# Designing a minibinder for a RepB-like DNA primase domain-containing protein

The target is a RepB-like DNA primase domain-containing protein.

Target sequence: MNEIAHDFLARCFAPGSTIALLLRTEAPPKTQQRVVTLEQALAPRYLGWLTHENHNGANVYVAANPLRHGSRKRTKDNVASVSHLYLDIDEDGDARLATLRASEYVPIPTAILSTSSGKYQVLWRVEGFDFDTQEITLKQLTIAFGGDPACTDCNRVLRIPGFLNRKYSPAHCVTVEYPSDAIRYPSDFRLPEEGPLPTLPIRGNARRSTPHKDSHSEQDWAWACHELAQGKDAAKLTHELALRRADKPNPVYYAQRTVDIASARQWFLEGAPIGDVITMLSERRRFELPSALCSTRAREIAATAQRMVARRKLA

Starting binder: MSREEREREKRKKEMEEKLAVLEELLAILLKKKAEEGPTKTTSNAIINTRMYIALAKREIRRLSQ

Predicted complex (target, then binder):
């Protein structure tokens, strides 16, 4: 049984929901649509059928929002309610995802899917959105984070994790992370009415910055760099930092990122090529994260550390 | 015991140690929530920590097969 797909569907939709599943092949081009209840889709025999079709070349999708009871087709008129916001990130995916995860303008996502190398679908489970508010917010998300502008209506389909993305050879297993299970409301999205989000100051060396906020992060960084230079075990440092920073909304991620960037910086200073750094970071997280997310995070962290080292050489 | 079995047991032990740290973190967060009431930050930290616990338990089960 495809437990990843089962868990995803069960997390995304309320019991009794009417949902639309789609199966698409590319050669020959064909679309099958099935409107079912959540309970029907979760049945082992039904998930087995989806898995069989996926292994035979079909891409498997679900409509992001539930349909009205009794609906027979996925159409905009048949969408019952807005239950999700979504964002497809197709370009600069690792960097854009990192920006989104760090942003104060959006809540932590409900789910982040890796749909292929460097490409993501980001989901928030929501209540209190009408269709106009959803459309506006989806457009603002696309502008703010560089997402796919085609993902701005209520009739969008999403990939289901646990199935293969059949657009690639070799096929990519769609994976998922669940950073939050909170339900979000319109007031949780503090996006500007127009234009991109304000950029944070990137330069920290030659410019004066206002003293503010997170001197603990600067202390944590200095501590991690020092302890790693002393040969201390990175896993132990990560554990200590996570316990010390329970004030963070994601203490584990914060600790992992801090120690991993510090490690990568040290390896670059020792002359390691970026490919080796990515491999070492991926291996460090291989048993802690789904494999596609290990790769994604490793690439983002390596790029960040490489830029830090390059800036010091220019100074 | 073969080299591969020793490697598997070492990885399992490492993951069990990580799980223990994650459960300690969860206990800290739950106590903070009980004493100070829920906040957005504490609620997110609890959810995220439970996700890492679930991943660690899944990996321990895989390594135990």
């Amino acid at each position: 049984m495809n437990e990843i797909a089962h868990d995803f569907l069960a997390r995304c939709f309320a019991p009794g929901s009417t949902i639309a599943l789609l199966l698409r092949t590319e050669a020959p081009p064909k679309t099958q649509q099935r409107v079912v209840t959540l309970e029907q889709a979760l049945a082992p025999r039904y998930l087995g059928w989806l898995t069989h079709e996926n292994h035979n070349g079909a891409n498997v999708y679900v409509a992001a929002n539930p349909l009205r009871h009794g609906s027979r087709k996925r159409t905009k008129d048949n969408v019952a309610s807005v239950s999700h916001l979504y964002l497809d990130i197709d370009e600069d995916g690792d960097a854009r995802l990192a920006t989104l995860r760090a942003s104060e303008y959006v809540p932590i996502p409900t789910a982040i899917l890796s749909t292929s190398s460097g490409k993501y679908q980001v989901l928030w489970r929501v209540e209190g959105f009408d269709f106009d508010t959803q459309e506006i917010t989806l457009k603002q998300l696309t502008i703010a984070f560089g997402g796919d502008p085609a993902c701005t209506d209520c009739n969008r389909v999403l990939r289901i994790p646990g199935f293969l993305n059949r657009k690639y050879s070799p096929a990519h297993c769609v994976t998922v992370e669940y950073p939050s299970d909170a339900i979000r409301y319109p007031s949780d999205f503090r996006l500007p009415e127009e234009g991109p989000l304000p950029t944070l100051p990137i330069r920290g060396n030659a410019r004066r910055s206002t003293p503010h906020k997170d001197s603990h992060s600067e202390q944590d960084w200095a501590w991690a760099c020092h302890e790693l230079a002393q040969g201390k075990d990175a896993a132990k440092l990560t554990h200590e930092l996570a316990l010390r920073r329970a004030d963070k909304p994601n203490p584990v991620y914060y600790a992992q990122r801090t120690v991993d960037i510090a490690s990568a910086r040290q390896w670059f200073l020792e002359g390691a090529p970026i490919g080796d750094v990515i491999t070492m970071l991926s291996e460090r997280r291989r048993f802690e994260l789904p494999s596609a997310l290990c790769s994604t995070r490793a690439r983002e962290i390596a790029a960040t550390a490489q830029r830090m080292v390059a800036r010091r050489k220019l100074a | 015991m073969s080299r591969e079995e020793r490697e598997r047991e070492k990885r399992k032990k490492e993951m069990e140690e990580k799980l223990a740290v994650l459960e300690e973190l969860l206990a800290i967060l739950l106590k903070k929530k009980a004493e100070e009431g829920p906040t957005k930050t504490t609620s997110n930290a609890i959810i995220n920590t439970r996700m890492y616990i679930a991943l660690a338990k899944r990996e321990i089960r895989r390594l135990s097969q």

All structures, and all verdicts on whether binding rises, falls or holds, are computed rather than measured.

## Mutant 1: R11->D, M15->G, A45->G

Are R11->D, M15->G and A45->G bad news for binding?

Prediction: Yes, binding suffers badly. On the binder's first helix, R11 loses its contact with target F287, and M15 its faint touch there. On the second, G45 keeps the backbone hydrogen bond to target P249 but lacks the methyl group that rests against P249 and P251. The binder also shifts. Lost packing and glycine's tendency to loosen helices may both contribute. The starting design remains the incumbent, the best so far.

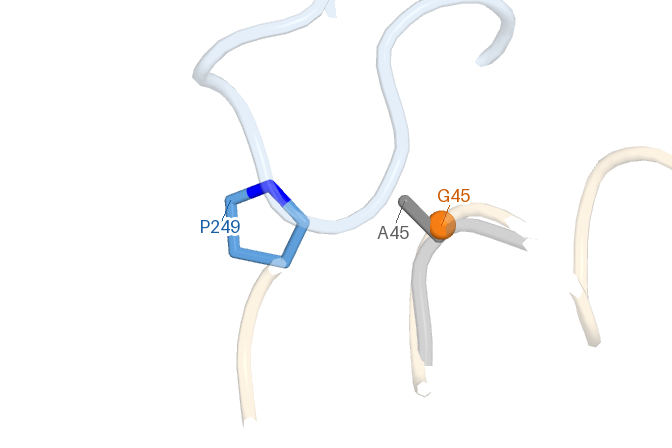
A45->G near target P249, with the old binder overlaid on the new pose (old side chain gray, new orange, target residues blue). Dashes in these pictures mark polar contacts in a single prediction; the text counts only contacts that most of the models share.

## Mutant 2: T39->S, S43->A

Is binding lost with T39->S and S43->A?

Prediction: No, it improves. Neither binder position, 39 in the loop or 43 in the second helix, touches the target steadily before or after, so the contacts do not explain the gain. Alanine may help stabilize the helix. Both substitutions enter the incumbent.

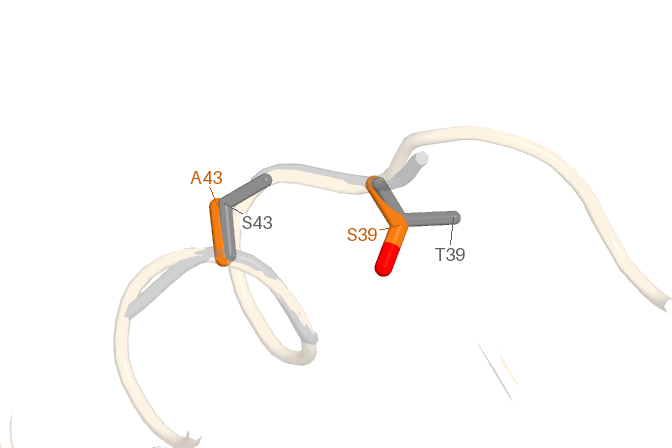
S43->A and T39->S, with the old binder overlaid on the new pose and no target residue near enough to draw.

## Mutant 3: K33->L, K40->P, M51->I

If you try K33->L, K40->P and M51->I, what do you anticipate for binding?

Prediction: An improvement. Neither lysine has a lasting contact, whereas L33 meets target A95 and P40 meets target E104. M51 only grazes target R190, while I51 settles against P192, G195 and P196. The binder shifts, bringing its A43 against target T99, A102 and S103. Broader nonpolar packing probably helps, though no single substitution can take the credit. All three carry forward.

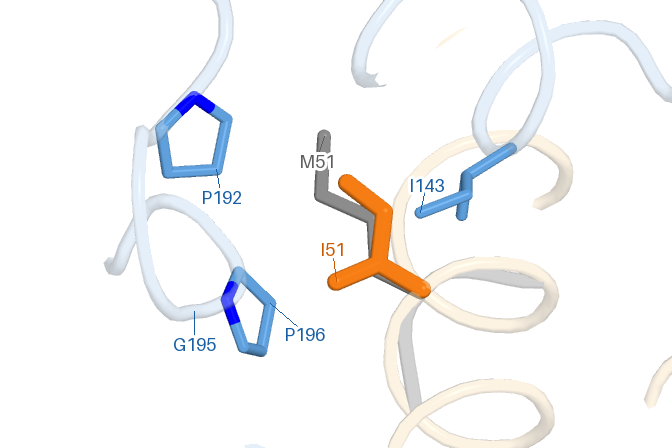
M51->I with target I143, P192, G195 and P196, the old binder overlaid on the new pose.

## Mutant 4: R11->P, I46->V, R62->E

Would R11->P, I46->V and R62->E be a gain or a loss for binding?

Prediction: A loss. Target F287 loses its contact with binder R11 and its slight touch from R62, while V46 still reaches target T99. Elsewhere, binder L33 leaves target A95, and binder I51 leaves target G195. Proline may distort the first helix, but its effect is not isolated. The incumbent stays.

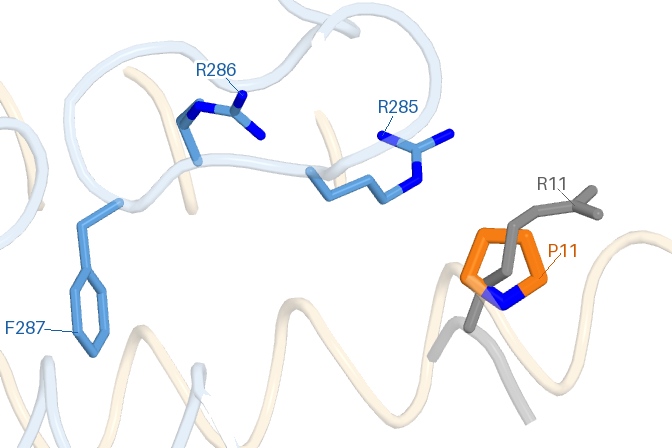
R11->P with target R285, R286 and F287.

## Mutant 5: K18->F

What is the binding consequence of K18->F?

Prediction: Improvement. On the binder's first helix, K18 lies against target E288. F18 keeps that contact and also reaches target V252, suggesting that a large nonpolar ring suits this spot better than a flexible, charged chain. F18 joins the incumbent.

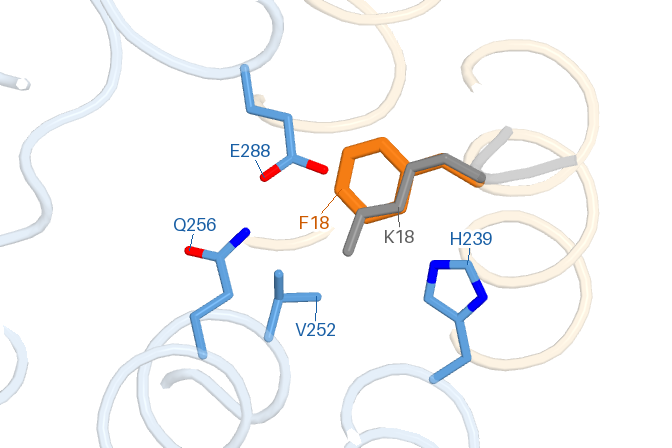
K18->F with target H239, V252, Q256 and E288.

## Mutant 6: V21->F, I47->A, L55->A

Are V21->F, I47->A and L55->A bad news for binding?

Prediction: Yes, binding falls sharply. F21 keeps valine's contacts with target H239 and L243 and adds A242 and V252. However, A47 gives up isoleucine's hold on target T99, Y105, A144 and F145, and A55 loses light contacts with target E194, G195 and E288. The binder shifts, and its L33 and P40 lose their partners. Uncovering the largely nonpolar patch under position 47 is a plausible cause, as is crowding by F21. The incumbent stays.

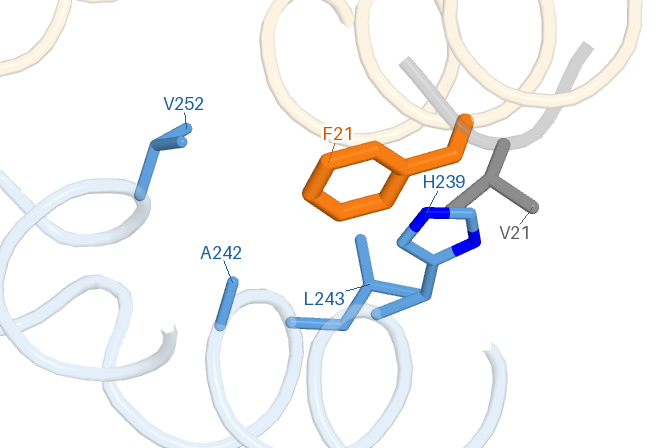
V21->F with target H239, A242, L243 and V252.

## Mutant 7: T41->V

Is binding lost with T41->V?

Prediction: No, it is about the same. Early in the binder's second helix, threonine and the similarly shaped valine both sit against target loop residues K248 and P249. The hydroxyl therefore seems dispensable. The incumbent keeps T41.

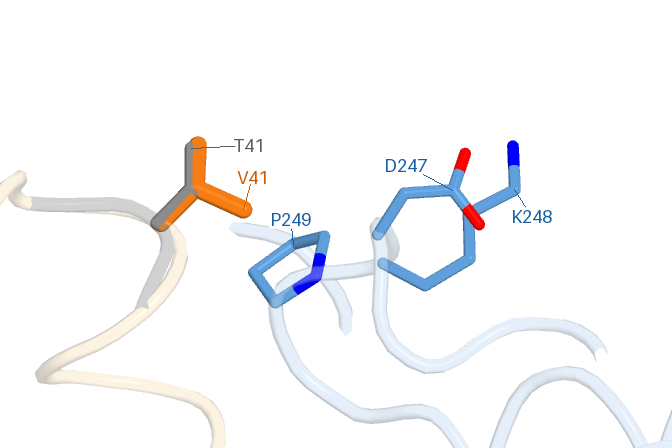
T41->V with target D247, K248 and P249.

## Mutant 8: R11->W, R50->A

If you try R11->W and R50->A, what do you anticipate for binding?

Prediction: A decline. W11 preserves the contact with target F287 and removes a positive charge near target R286. A50 likewise removes one near target R96, but loses arginine's contacts with target F145 and G146. Binder N44 also loses its hydrogen bonds to target S103 and the E104 backbone. These losses may outweigh any relief from charge repulsion. Neither substitution is kept.

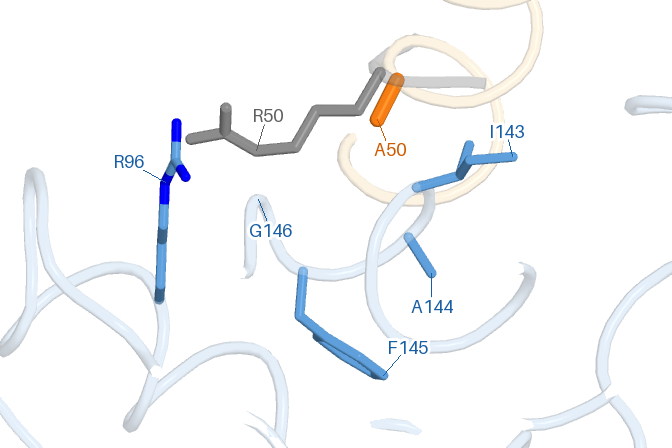
R50->A with target R96, I143, A144, F145 and G146.

## Mutant 9: A45->Y, N48->L, Y52->W

Would A45->Y, N48->L and Y52->W be a gain or a loss for binding?

Prediction: A large loss. In the incumbent, A45 and N48 both hydrogen-bond to the backbone of target P249, N48 also bonds to target Y105, and Y52 leans on target V252. All of this disappears as the binder moves, placing Y45, L48 and W52 against target Y253, P192 and P198 respectively. Binder R11 and M15 leave target F287, and a new salt bridge from binder R58 to target E194 does not compensate. Tyrosine may be too bulky at 45, and leucine cannot supply asparagine's hydrogen bonds. The incumbent stays.

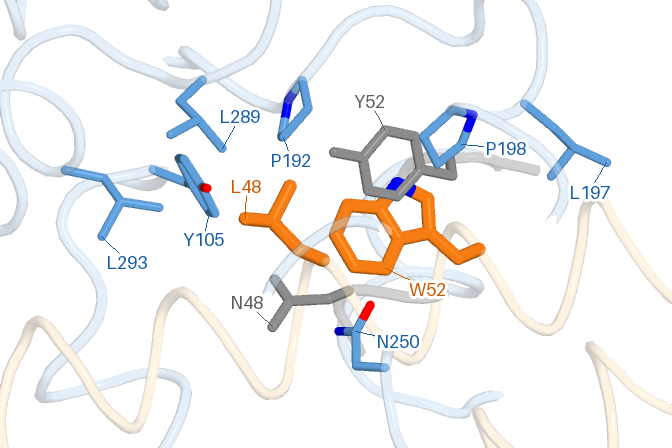
Y52->W and N48->L with target residues including Y105, P192, P198 and N250.

## Mutant 10: R3->P, E35->D, I47->V

What is the binding consequence of R3->P, E35->D and I47->V?

Prediction: Negligible. Binder positions 3 and 35 make no lasting target contact in either form. V47 no longer reaches target T99 but still covers Y105, A144 and F145, which appears sufficient. None of the substitutions carries forward.

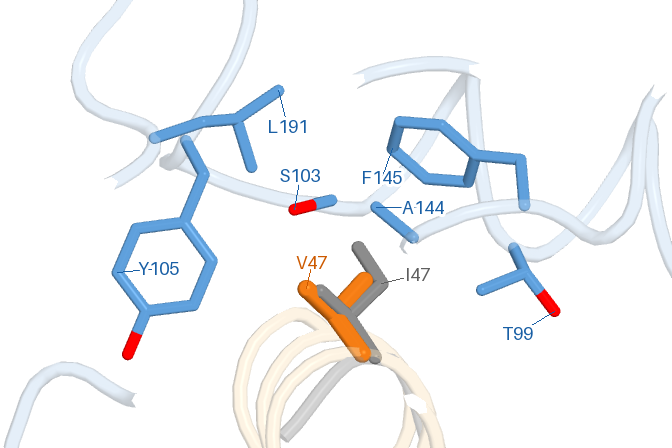
I47->V with target residues including T99, Y105, A144 and F145.

## Mutant 11: F18->L

Is F18->L bad news for binding?

Prediction: Yes, binding suffers. F18 rests against target V252 and E288, whereas L18 merely brushes target H239. Binder M15 and R50 also lose contact with target F287 and G146 respectively. Being nonpolar is apparently not enough here, and the ring's reach or flat shape seems to matter. The incumbent keeps F18.

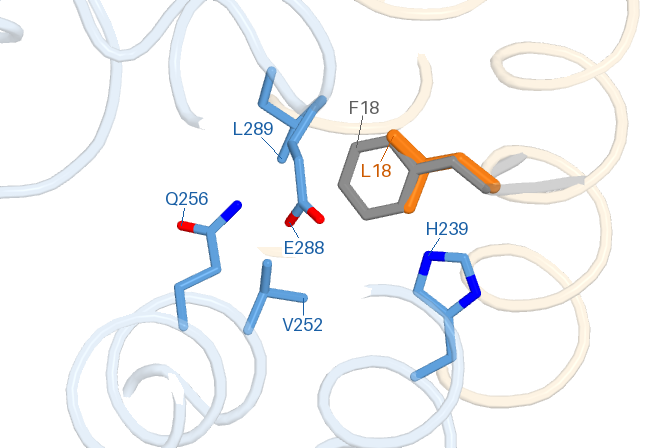
F18->L with target H239, V252, Q256, E288 and L289.

## Mutant 12: T41->S

Is binding lost with T41->S?

Prediction: No, it is essentially preserved. Serine trades threonine's packing against target K248 and P249 for a hydrogen bond to the backbone of target D247. The exchange appears roughly even, and the incumbent keeps T41.

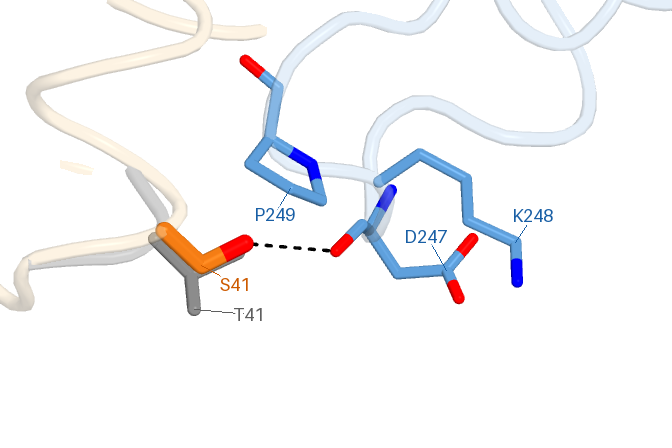
T41->S with target D247, K248 and P249.

## Mutant 13: L22->M, E24->L, A45->G

If you try L22->M, E24->L and A45->G, what do you anticipate for binding?

Prediction: A steep decline. M22 meets target V252 more fully than leucine does, L24 retains glutamate's contact with target L243, and binder E17 gains one with target H239. G45 keeps its backbone hydrogen bond but again loses the snug fit against target P249 and P251. Mutant 1 shares this substitution and also fares far worse, making glycine the leading suspect, although it is never tested alone. The incumbent stays.

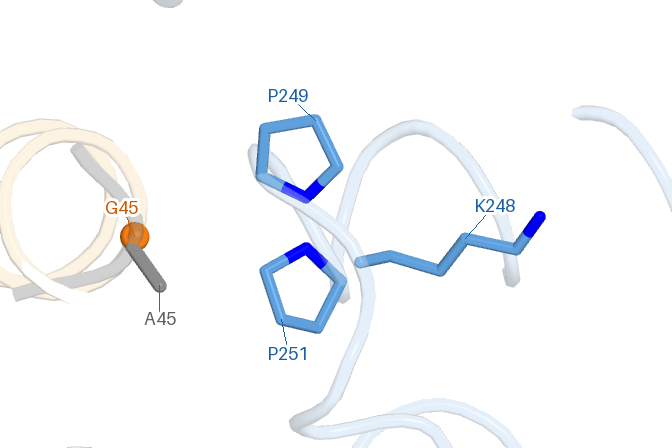
A45->G with target K248, P249 and P251.

## Mutant 14: I47->V

Would I47->V alone be a gain or a loss for binding?

Prediction: Neither one. Valine again loses target T99 while keeping Y105, A144 and F145, and binder R50 slips off target G146. Isoleucine's extra carbon seems to add little. The incumbent keeps I47.

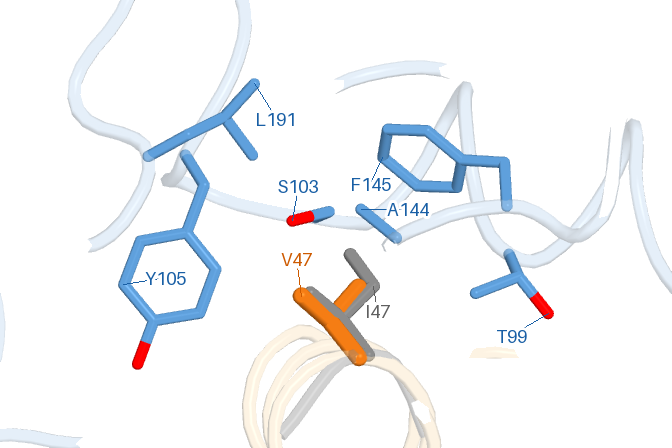
I47->V with target T99, S103, Y105, A144, F145 and L191.

## The final design

The best design is mutant 5, which carries K18->F, K33->L, T39->S, K40->P, S43->A and M51->I. It is predicted to bind far better than the start, and its interface is modelled with confidence.

Final binder: MSREEREREKRKKEMEEFLAVLEELLAILLKKLAEEGPSPTTANAIINTRIYIALAKREIRRLSQ

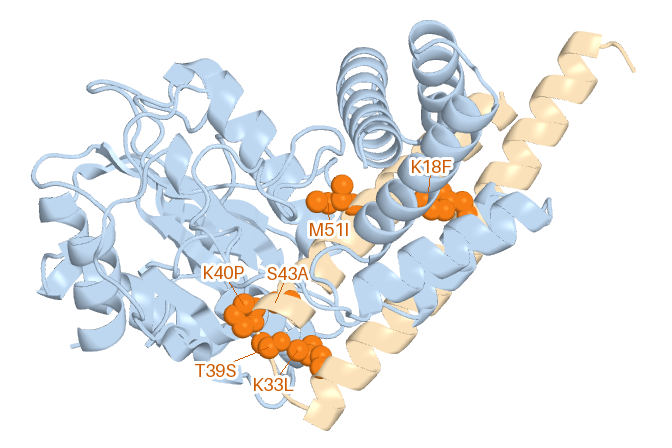
The final complex, with the target pale blue, the binder pale orange and side chains that differ from the start as orange spheres.

## What this target wants from a binder

On the binder's first helix, the predictions favor phenylalanine at 18, against target V252 and E288. This is the clearest preference, since single substitutions place it above both lysine and leucine. Binder V21, L25 and L29 continue the nonpolar face along target H239, L243 and A246.

On the second helix, they favor a small alanine at 45 against target P249 and P251, hydrogen-bonding asparagines at 44 and 48, and isoleucine or valine at 47 over target Y105, A144 and F145. Position 41 accepts threonine, valine or serine. Binder S39 with A43, and L33 with P40 and I51, are favored as groups.

The predictions argue against glycine or a bulky ring at 45, leucine at 48, alanine at 47 or 50, and proline at 11, though each warning rests on combined substitutions. They also suggest that removing a like charge or adding a contact is a poor trade when it costs established packing and hydrogen bonds.